# Substitutions in a minibinder against the terminase small subunit

The target was the terminase small subunit, a component of viral DNA-packaging machinery. The site considered was a mostly helical surface with adjoining loops.

Target sequence: MSQDYVAMPEDFEDPRFAEHNQALFDEFIDLVIQGHDMRAAFALVFGMEVATDNYTGQRILCTQRNPYYKMRFKKRMEEMPLKDLWSVKGAIHNLVKLVRDPEVAASAKLNAIRELNIIYGITMIDENGNSKMGRSMDDFYKDFGEAAKEGEQFSRH

Starting minibinder, 85 residues: MKVLKLNLILLNGDSKLPEPTKAPALLSPNKIVEIEIDEDLNVYVYVDSPEVQEILENPEKYDIVVFYDPDTGTAEILIRRKRRR

Predicted structure:
Amino acid sequence: MSQDYVAMPEDFEDPRFAEHNQALFDEFIDLVIQGHDMRAAFALVFGMEVATDNYTGQRILCTQRNPYYKMRFKKRMEEMPLKDLWSVKGAIHNLVKLVRDPEVAASAKLNAIRELNIIYGITMIDENGNSKMGRSMDDFYKDFGEAAKEGEQFSRH
Amino acid sequence: MKVLKLNLILLNGDSKLPEPTKAPALLSPNKIVEIEIDEDLNVYVYVDSPEVQEILENPEKYDIVVFYDPDTGTAEILIRRKRRR
């Protein structure tokens, strides 16, 4: 008789389940390493039926506890060049995601905005690690007719 | 800029979008593409590289899922190669 049941979280922790589904585990691991959302990655690889119920988070946790997962993830992380794991574009995407997420605390959003400002050159970092204005608030406003404040307030470091 | 029409379903709960939406979509650590999702959940990818174009033009070789988060206005495109069976 075919298996009509949705795989339970405990199945995903079983080394024999990983052995039988090795290609699926490898695909999931690669998507996670590439920075994709784990729920989306799980849904793509293992199917929507295991990714749309109350046990999905537990299934993902059990997958990550699987000995096959741990070994393969570690090996792939050690072998991959940093540029394939992280980039400026990926960092920007994740920072924007944090800023827009209503469940993220305001202080964390401010830190993310600070990092985005550095990446985009709005804020400069000097050789001592101190921020300095690449653009002042006055620079932002001079296109709006506040000419009396232009330029003269640039930092003298 | 290239536009490829791609009928992908984004399931973010049950629904349609109230209006057409543009979003940045993470394809890989080194690649973000812009997508447009219409009210019927058709996904259009603005393709600027030959490798992305090749994947999207060969749907018999690839499974593709687009995941859109309406709370953040961001998306992800997830790709896996189909097994030939």

Every gain, loss or lack of change described here was estimated by computation rather than measured, as was every structure. Each candidate introduced substitutions into the working design, the best binder so far. Initially this was the starting sequence, which could not be placed reliably on the target.

## Candidate 1

Changing Ile32 to Met and Ala75 to Asn weakened the modelled interaction. These positions lay on binder strands 4 and 7, but neither design docked convincingly, so contacts could not explain the loss.

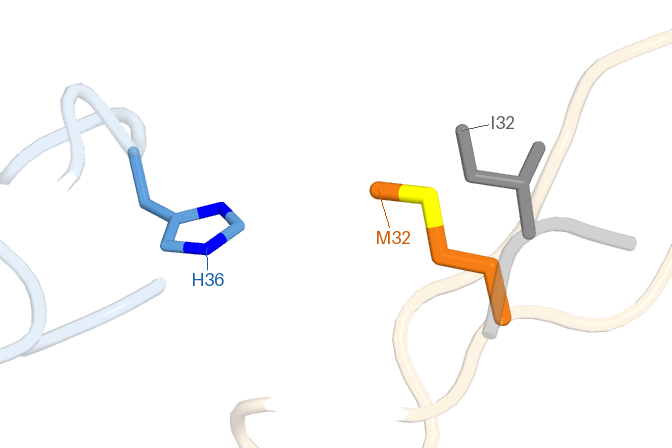
Ile32 to Met near target His36, with the old binder laid onto the new pose (old side chain gray, new orange, target blue). Each close-up shows one of several predicted models, with close polar atoms joined by dashes; only those that persist from model to model count as bonds in the text.

## Candidate 2

With Asn30 to Asp and Arg80 to Tyr, computed binding went down. The substitutions, on strands 4 and 7, made the binder more negative, but there was still no dependable interface to interpret.

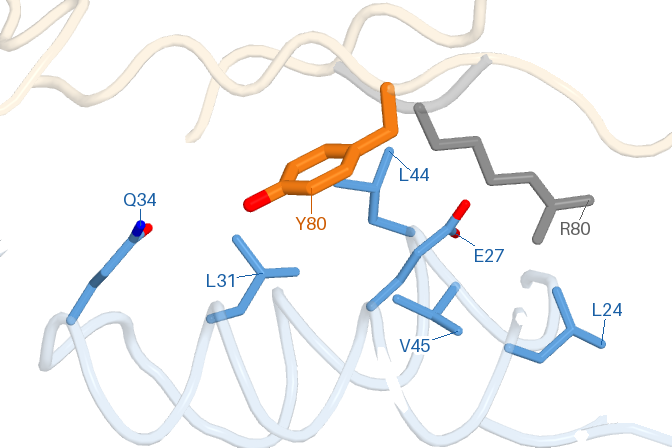
Arg80 to Tyr, with target residues including Glu27 and Leu44.

## Candidate 3

A binder carrying Leu11 to Phe and Leu78 to Tyr was predicted to bind worse. Aromatic rings on strands 2 and 7 left its placement unresolved.

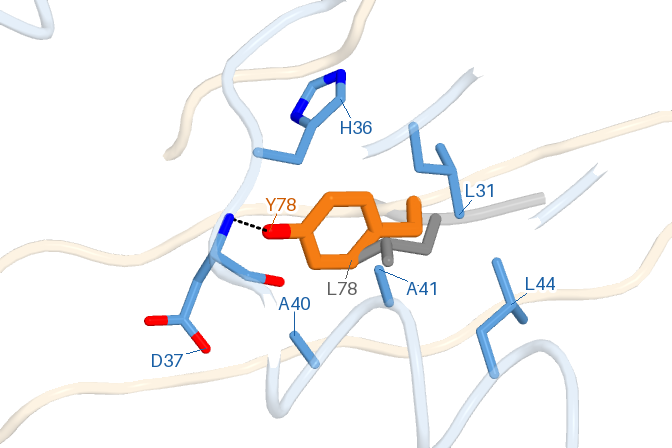
Leu78 to Tyr near target His36, Ala40, Ala41 and Leu44.

## Candidate 4

Pairing Val65 to Phe with Leu78 to Tyr lowered computed binding. Extra bulk on strands 6 and 7 produced no clear docking arrangement, and the starting sequence remained the working design.

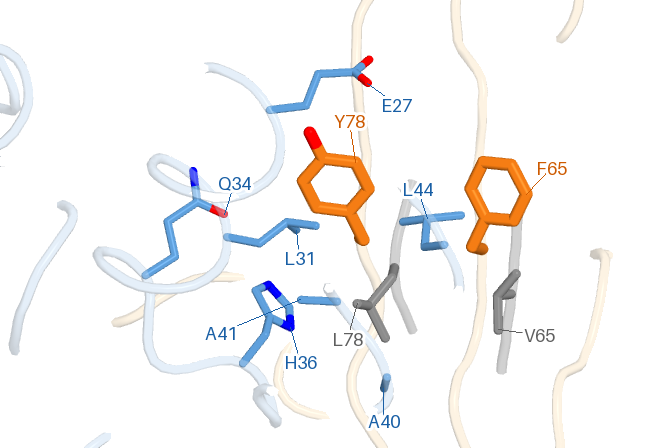
Val65 to Phe and Leu78 to Tyr near target Leu31, Ala40 and Leu44.

## Candidate 5

Changing Asp71 to Lys and Gly73 to Lys strengthened the modelled interaction, and a defined complex emerged. Lys71, in a binder loop, lay against target Asp101 and Pro102 and formed salt bridges with Asp101 and Glu103. Binder Lys73, on strand 7, made a backbone hydrogen bond to target Arg100. Reversing a negative charge beside an acidic loop plausibly helped, although the two substitutions were not separated. Both were carried forward.

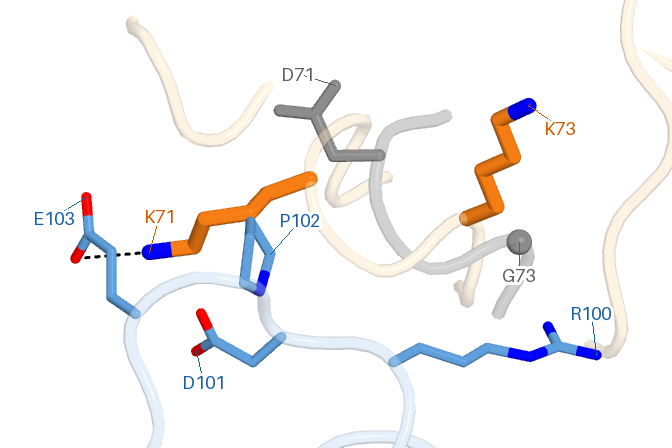
Asp71 to Lys and Gly73 to Lys beside target Arg100 through Glu103.

## Candidate 6

Leu78 to Phe sharply reduced computed binding. From strand 7, the leucine had nestled among target His36, Ala40, Ala41 and Leu44. With phenylalanine the binder lost its defined placement, suggesting that a rigid ring fitted this largely nonpolar patch poorly.

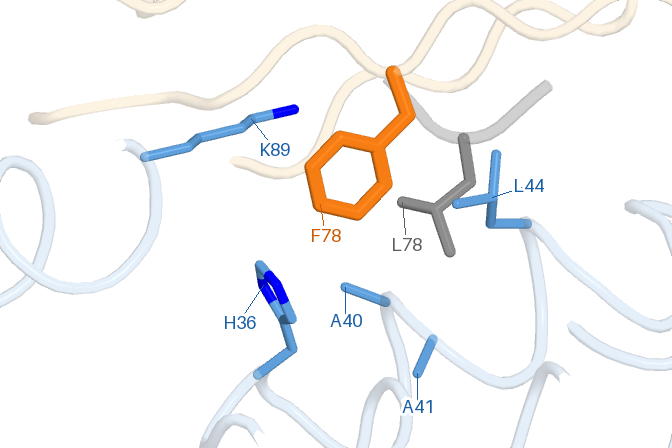
Leu78 to Phe near target His36, Ala40, Ala41 and Leu44.

## Candidate 7

The candidate with Asn42 to Thr and Lys73 to Gly was predicted to bind far worse, and its docking became uncertain. Binder Asn42, on strand 5, had made no lasting contact, whereas Lys73 had hydrogen-bonded through the backbone to target Arg100. Glycine may have loosened that segment, but an effect of the threonine could not be excluded.

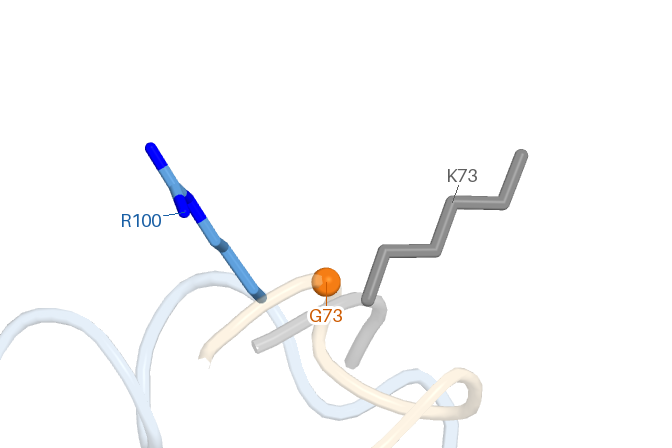
Lys73 to Gly beside target Arg100.

## Candidate 8

Leu78 to Met left computed binding about the same. Methionine kept the contacts with target His36, Ala40, Ala41 and Leu44 and also reached Leu31, while binder Arg80 lost its hydrogen bond to the backbone of target Leu44. The patch apparently tolerated a flexible hydrophobic chain better than a ring. The working design kept leucine.

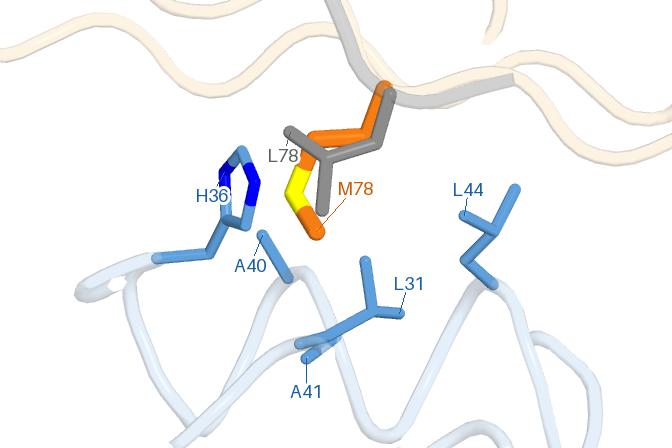
Leu78 to Met among target Leu31, His36, Ala40, Ala41 and Leu44.

## Candidate 9

After Asn30 to Glu and Arg80 to Leu, the modelled interaction grew weaker. Binder Asn30 had only grazed target Ser87 and Lys89, but Arg80 had formed a salt bridge with target Glu27 and both packed against and hydrogen-bonded to target Leu44. Leucine's side chain could supply neither polar interaction, perhaps one reason this candidate could not be placed reliably.

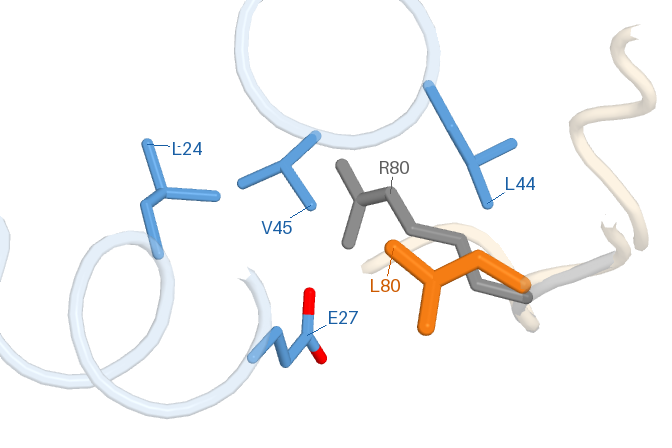
Arg80 to Leu near target Leu24, Glu27, Leu44 and Val45.

## Candidate 10

Leu8 to Asn was predicted to stabilize the complex greatly, and was retained. On strand 2, leucine had merely brushed target Met48, whereas asparagine rested against it. Binder Leu10 gained contacts with target Arg39, Ala40 and Met48, while binder Asn7 left Met48 and Arg80 lost its hydrogen bond to target Leu44. The benefit may therefore have come from resettling the strand more than from the amide itself.

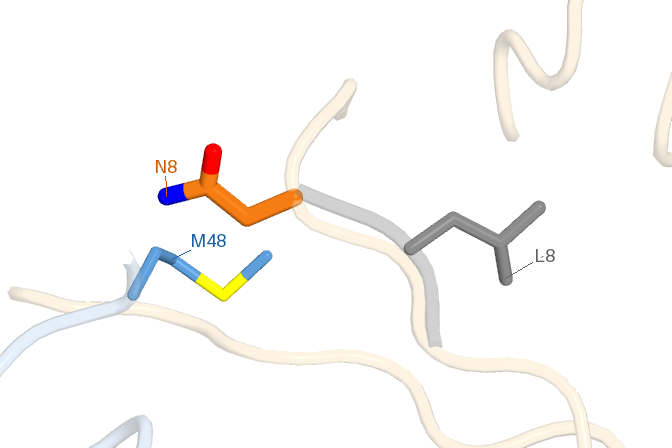
Leu8 to Asn beside target Met48.

## Candidate 11

With Lys71 to Asp and Glu76 to Asp, computed binding fell steeply and the binder shifted. Asp71 still touched target Pro102 but no longer Asp101. On strand 7, Asp76 preserved glutamate's hydrogen bonds to target His36 and the Asp37 backbone. Repulsion between Asp71 and the target's acidic loop was a reasonable explanation, though shortening side chain 76 may have contributed.

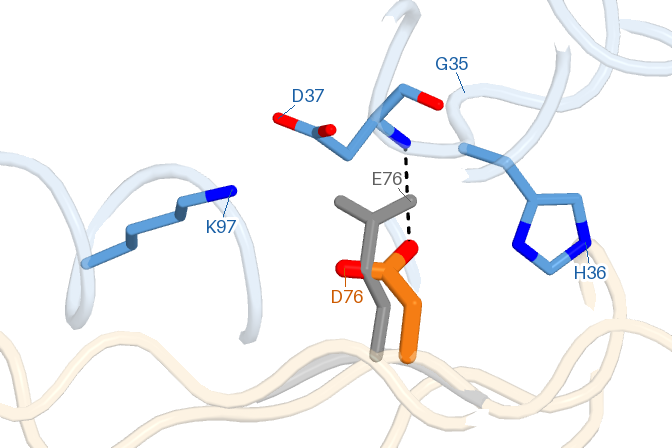
Glu76 to Asp near target Gly35, His36, Asp37 and Lys97.

## Candidate 12

Asp63 to His with Val65 to Ala, both on strand 6, made the modelled interaction much weaker and left no trustworthy complex. Asp63 had scarcely reached target Leu44, while Val65 had covered target Ala40, Ala43 and Leu44. Trimming the valine probably removed useful hydrophobic packing, although it was not tested alone.

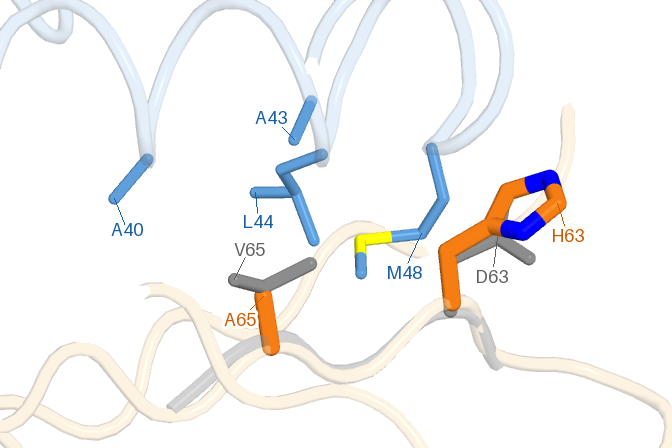
Asp63 to His and Val65 to Ala, laid onto the earlier pose, near target Ala40, Ala43, Leu44 and Met48.

## Candidate 13

Reverting Asn8 to Leu and Lys71 to Asp was predicted to destabilize the complex severely. The binder shifted: position 8 left target Met48, Leu10 lost its packing, and position 71 lost target Asp101. This fitted both the earlier benefit of Asn8 and the proposed charge repulsion.

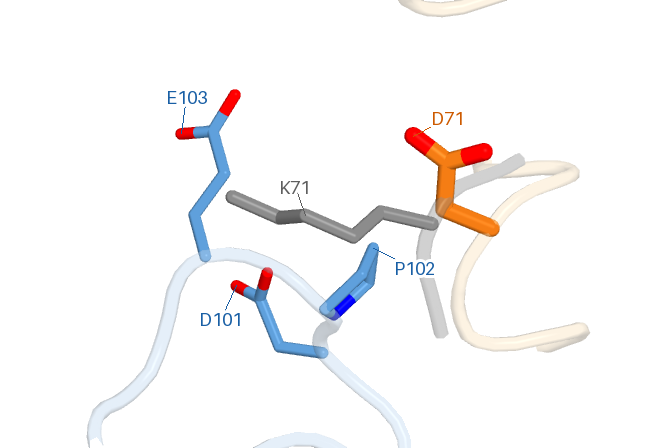
Lys71 to Asp beside target Asp101, Pro102 and Glu103.

## Candidate 14

Ile77 to Leu lowered computed binding. Neither residue at this strand 7 position consistently touched the target, so the contacts offered no explanation.

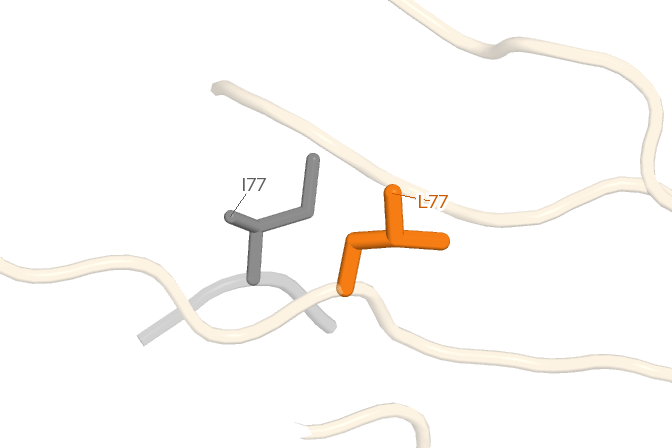
Ile77 to Leu, with no target residue close enough to draw.

## Candidate 15

The binder with Leu26 to Phe and Lys31 to Gly was predicted to bind better and became the working design. On strand 3, Phe26 kept leucine's contacts with target Gly90 and His93 and added His36 and Lys89. Position 31, on strand 4, only skimmed target Lys89 before and after, but its neighbor Asn30 gained hydrogen bonds to target Ser87 and the Lys89 backbone. Binder Ala75 lost a backbone hydrogen bond to target His93. The broader ring, the more pliable glycine or both could have helped.

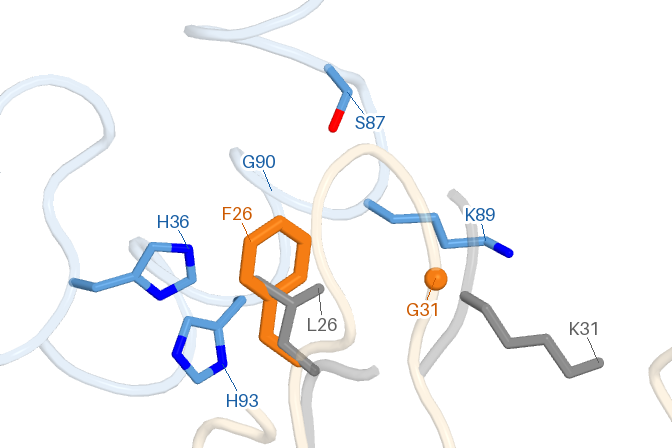
Leu26 to Phe and Lys31 to Gly near target His36, Ser87, Lys89, Gly90 and His93.

## Candidate 16

Changing Phe26 to Asp and Phe67 to Leu greatly weakened the modelled interaction. Asp26 kept none of the ring's contacts, and binder Pro29 and Asn30 lost their hydrogen bonds to target Ser87. Leu67, on strand 6, still met target Asp37 and Ala40, making the small, charged residue at 26 the likelier cause.

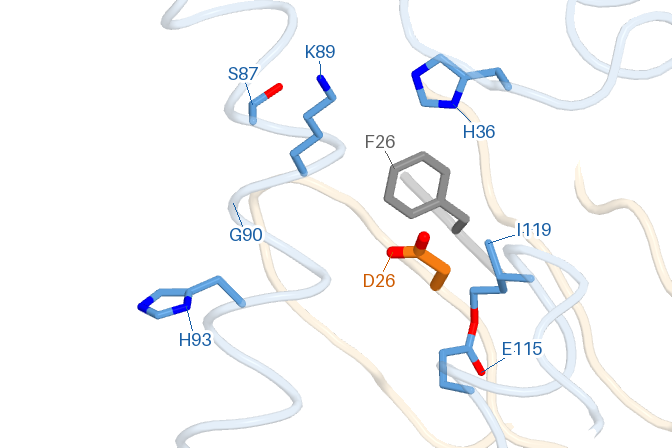
Phe26 to Asp, with target residues including His36, Lys89, Gly90 and His93.

## Candidate 17

Ile9 to Pro with Val65 to Tyr sent computed binding far down, and the docking became unreliable. Binder Ile9 had made only glancing contact with target Met48, but proline could have distorted strand 2. Tyrosine may also have been too large for valine's place against target Ala40, Ala43 and Leu44.

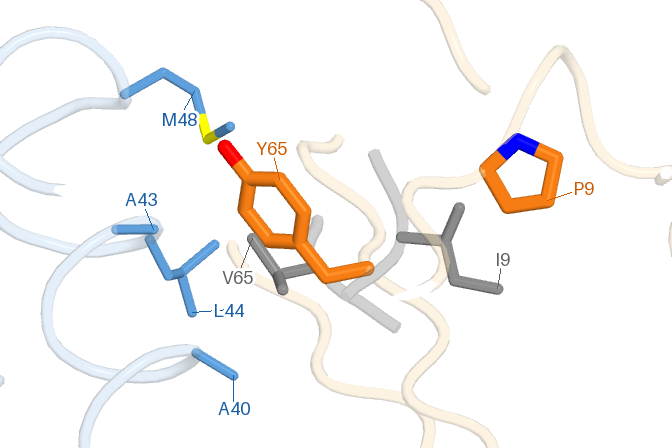
Ile9 to Pro and Val65 to Tyr near target Ala40, Ala43, Leu44 and Met48.

## Candidate 18

With Leu6 to Val and Ile77 to Leu, computed binding went up, and both were kept. Neither position touched the target steadily before or after. Elsewhere, binder Ser28 and Glu76 gained packing against target His36, and Pro29 against target Asp84, suggesting an indirect adjustment. Because Leu77 alone had been unfavorable, Val6 on strand 1 may have been responsible, but the working design had also changed in between.

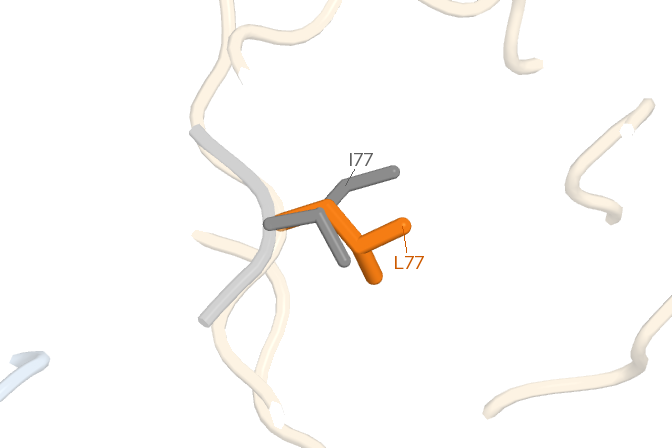
Ile77 to Leu, with no target residue within drawing distance.

## What the predictions favor

Candidate 18 was the best design overall and was predicted to bind far better than the start. It carried Val6, Asn8, Phe26, Gly31, Lys71, Lys73 and Leu77.

Final sequence: MKVLKVNNILLNGDSKLPEPTKAPAFLSPNGIVEIEIDEDLNVYVYVDSPEVQEILENPEKYDIVVFYDPKTKTAELLIRRKRRR

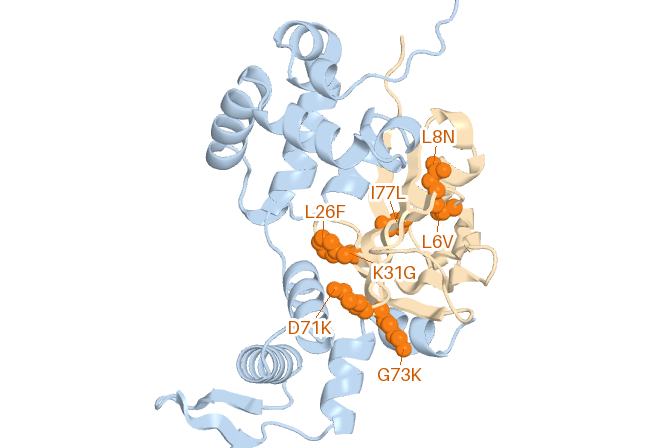
The final complex, with the target pale blue, the binder pale orange and side chains that differ from the start as orange spheres.

The predictions favored medium-sized hydrophobic side chains against the target helix bearing Ala40 and Leu44: binder Leu10, Val65 and Leu78, with methionine tolerated at 78. Binder Asn8 appeared to help seat strand 2 there, and Phe67 added packing nearby. An aromatic ring suited binder position 26, spanning target His36 and His93.

Around this core, the predictions favored complementary polar groups: binder Lys71 beside target Asp101 and Glu103, Lys73 making a backbone hydrogen bond to target Arg100, and Arg80 and Arg83 paired with target Glu27. Binder Asn30 and Glu76 supplied hydrogen bonds to target Ser87 and His36, respectively.

The clearest substitution to avoid was phenylalanine at binder position 78. Judging less certainly from paired substitutions, the predictions also disfavored aspartate at 26 or 71, glycine at 73, proline at 9, alanine or an aromatic ring at 65, and loss of the positive charge at 80.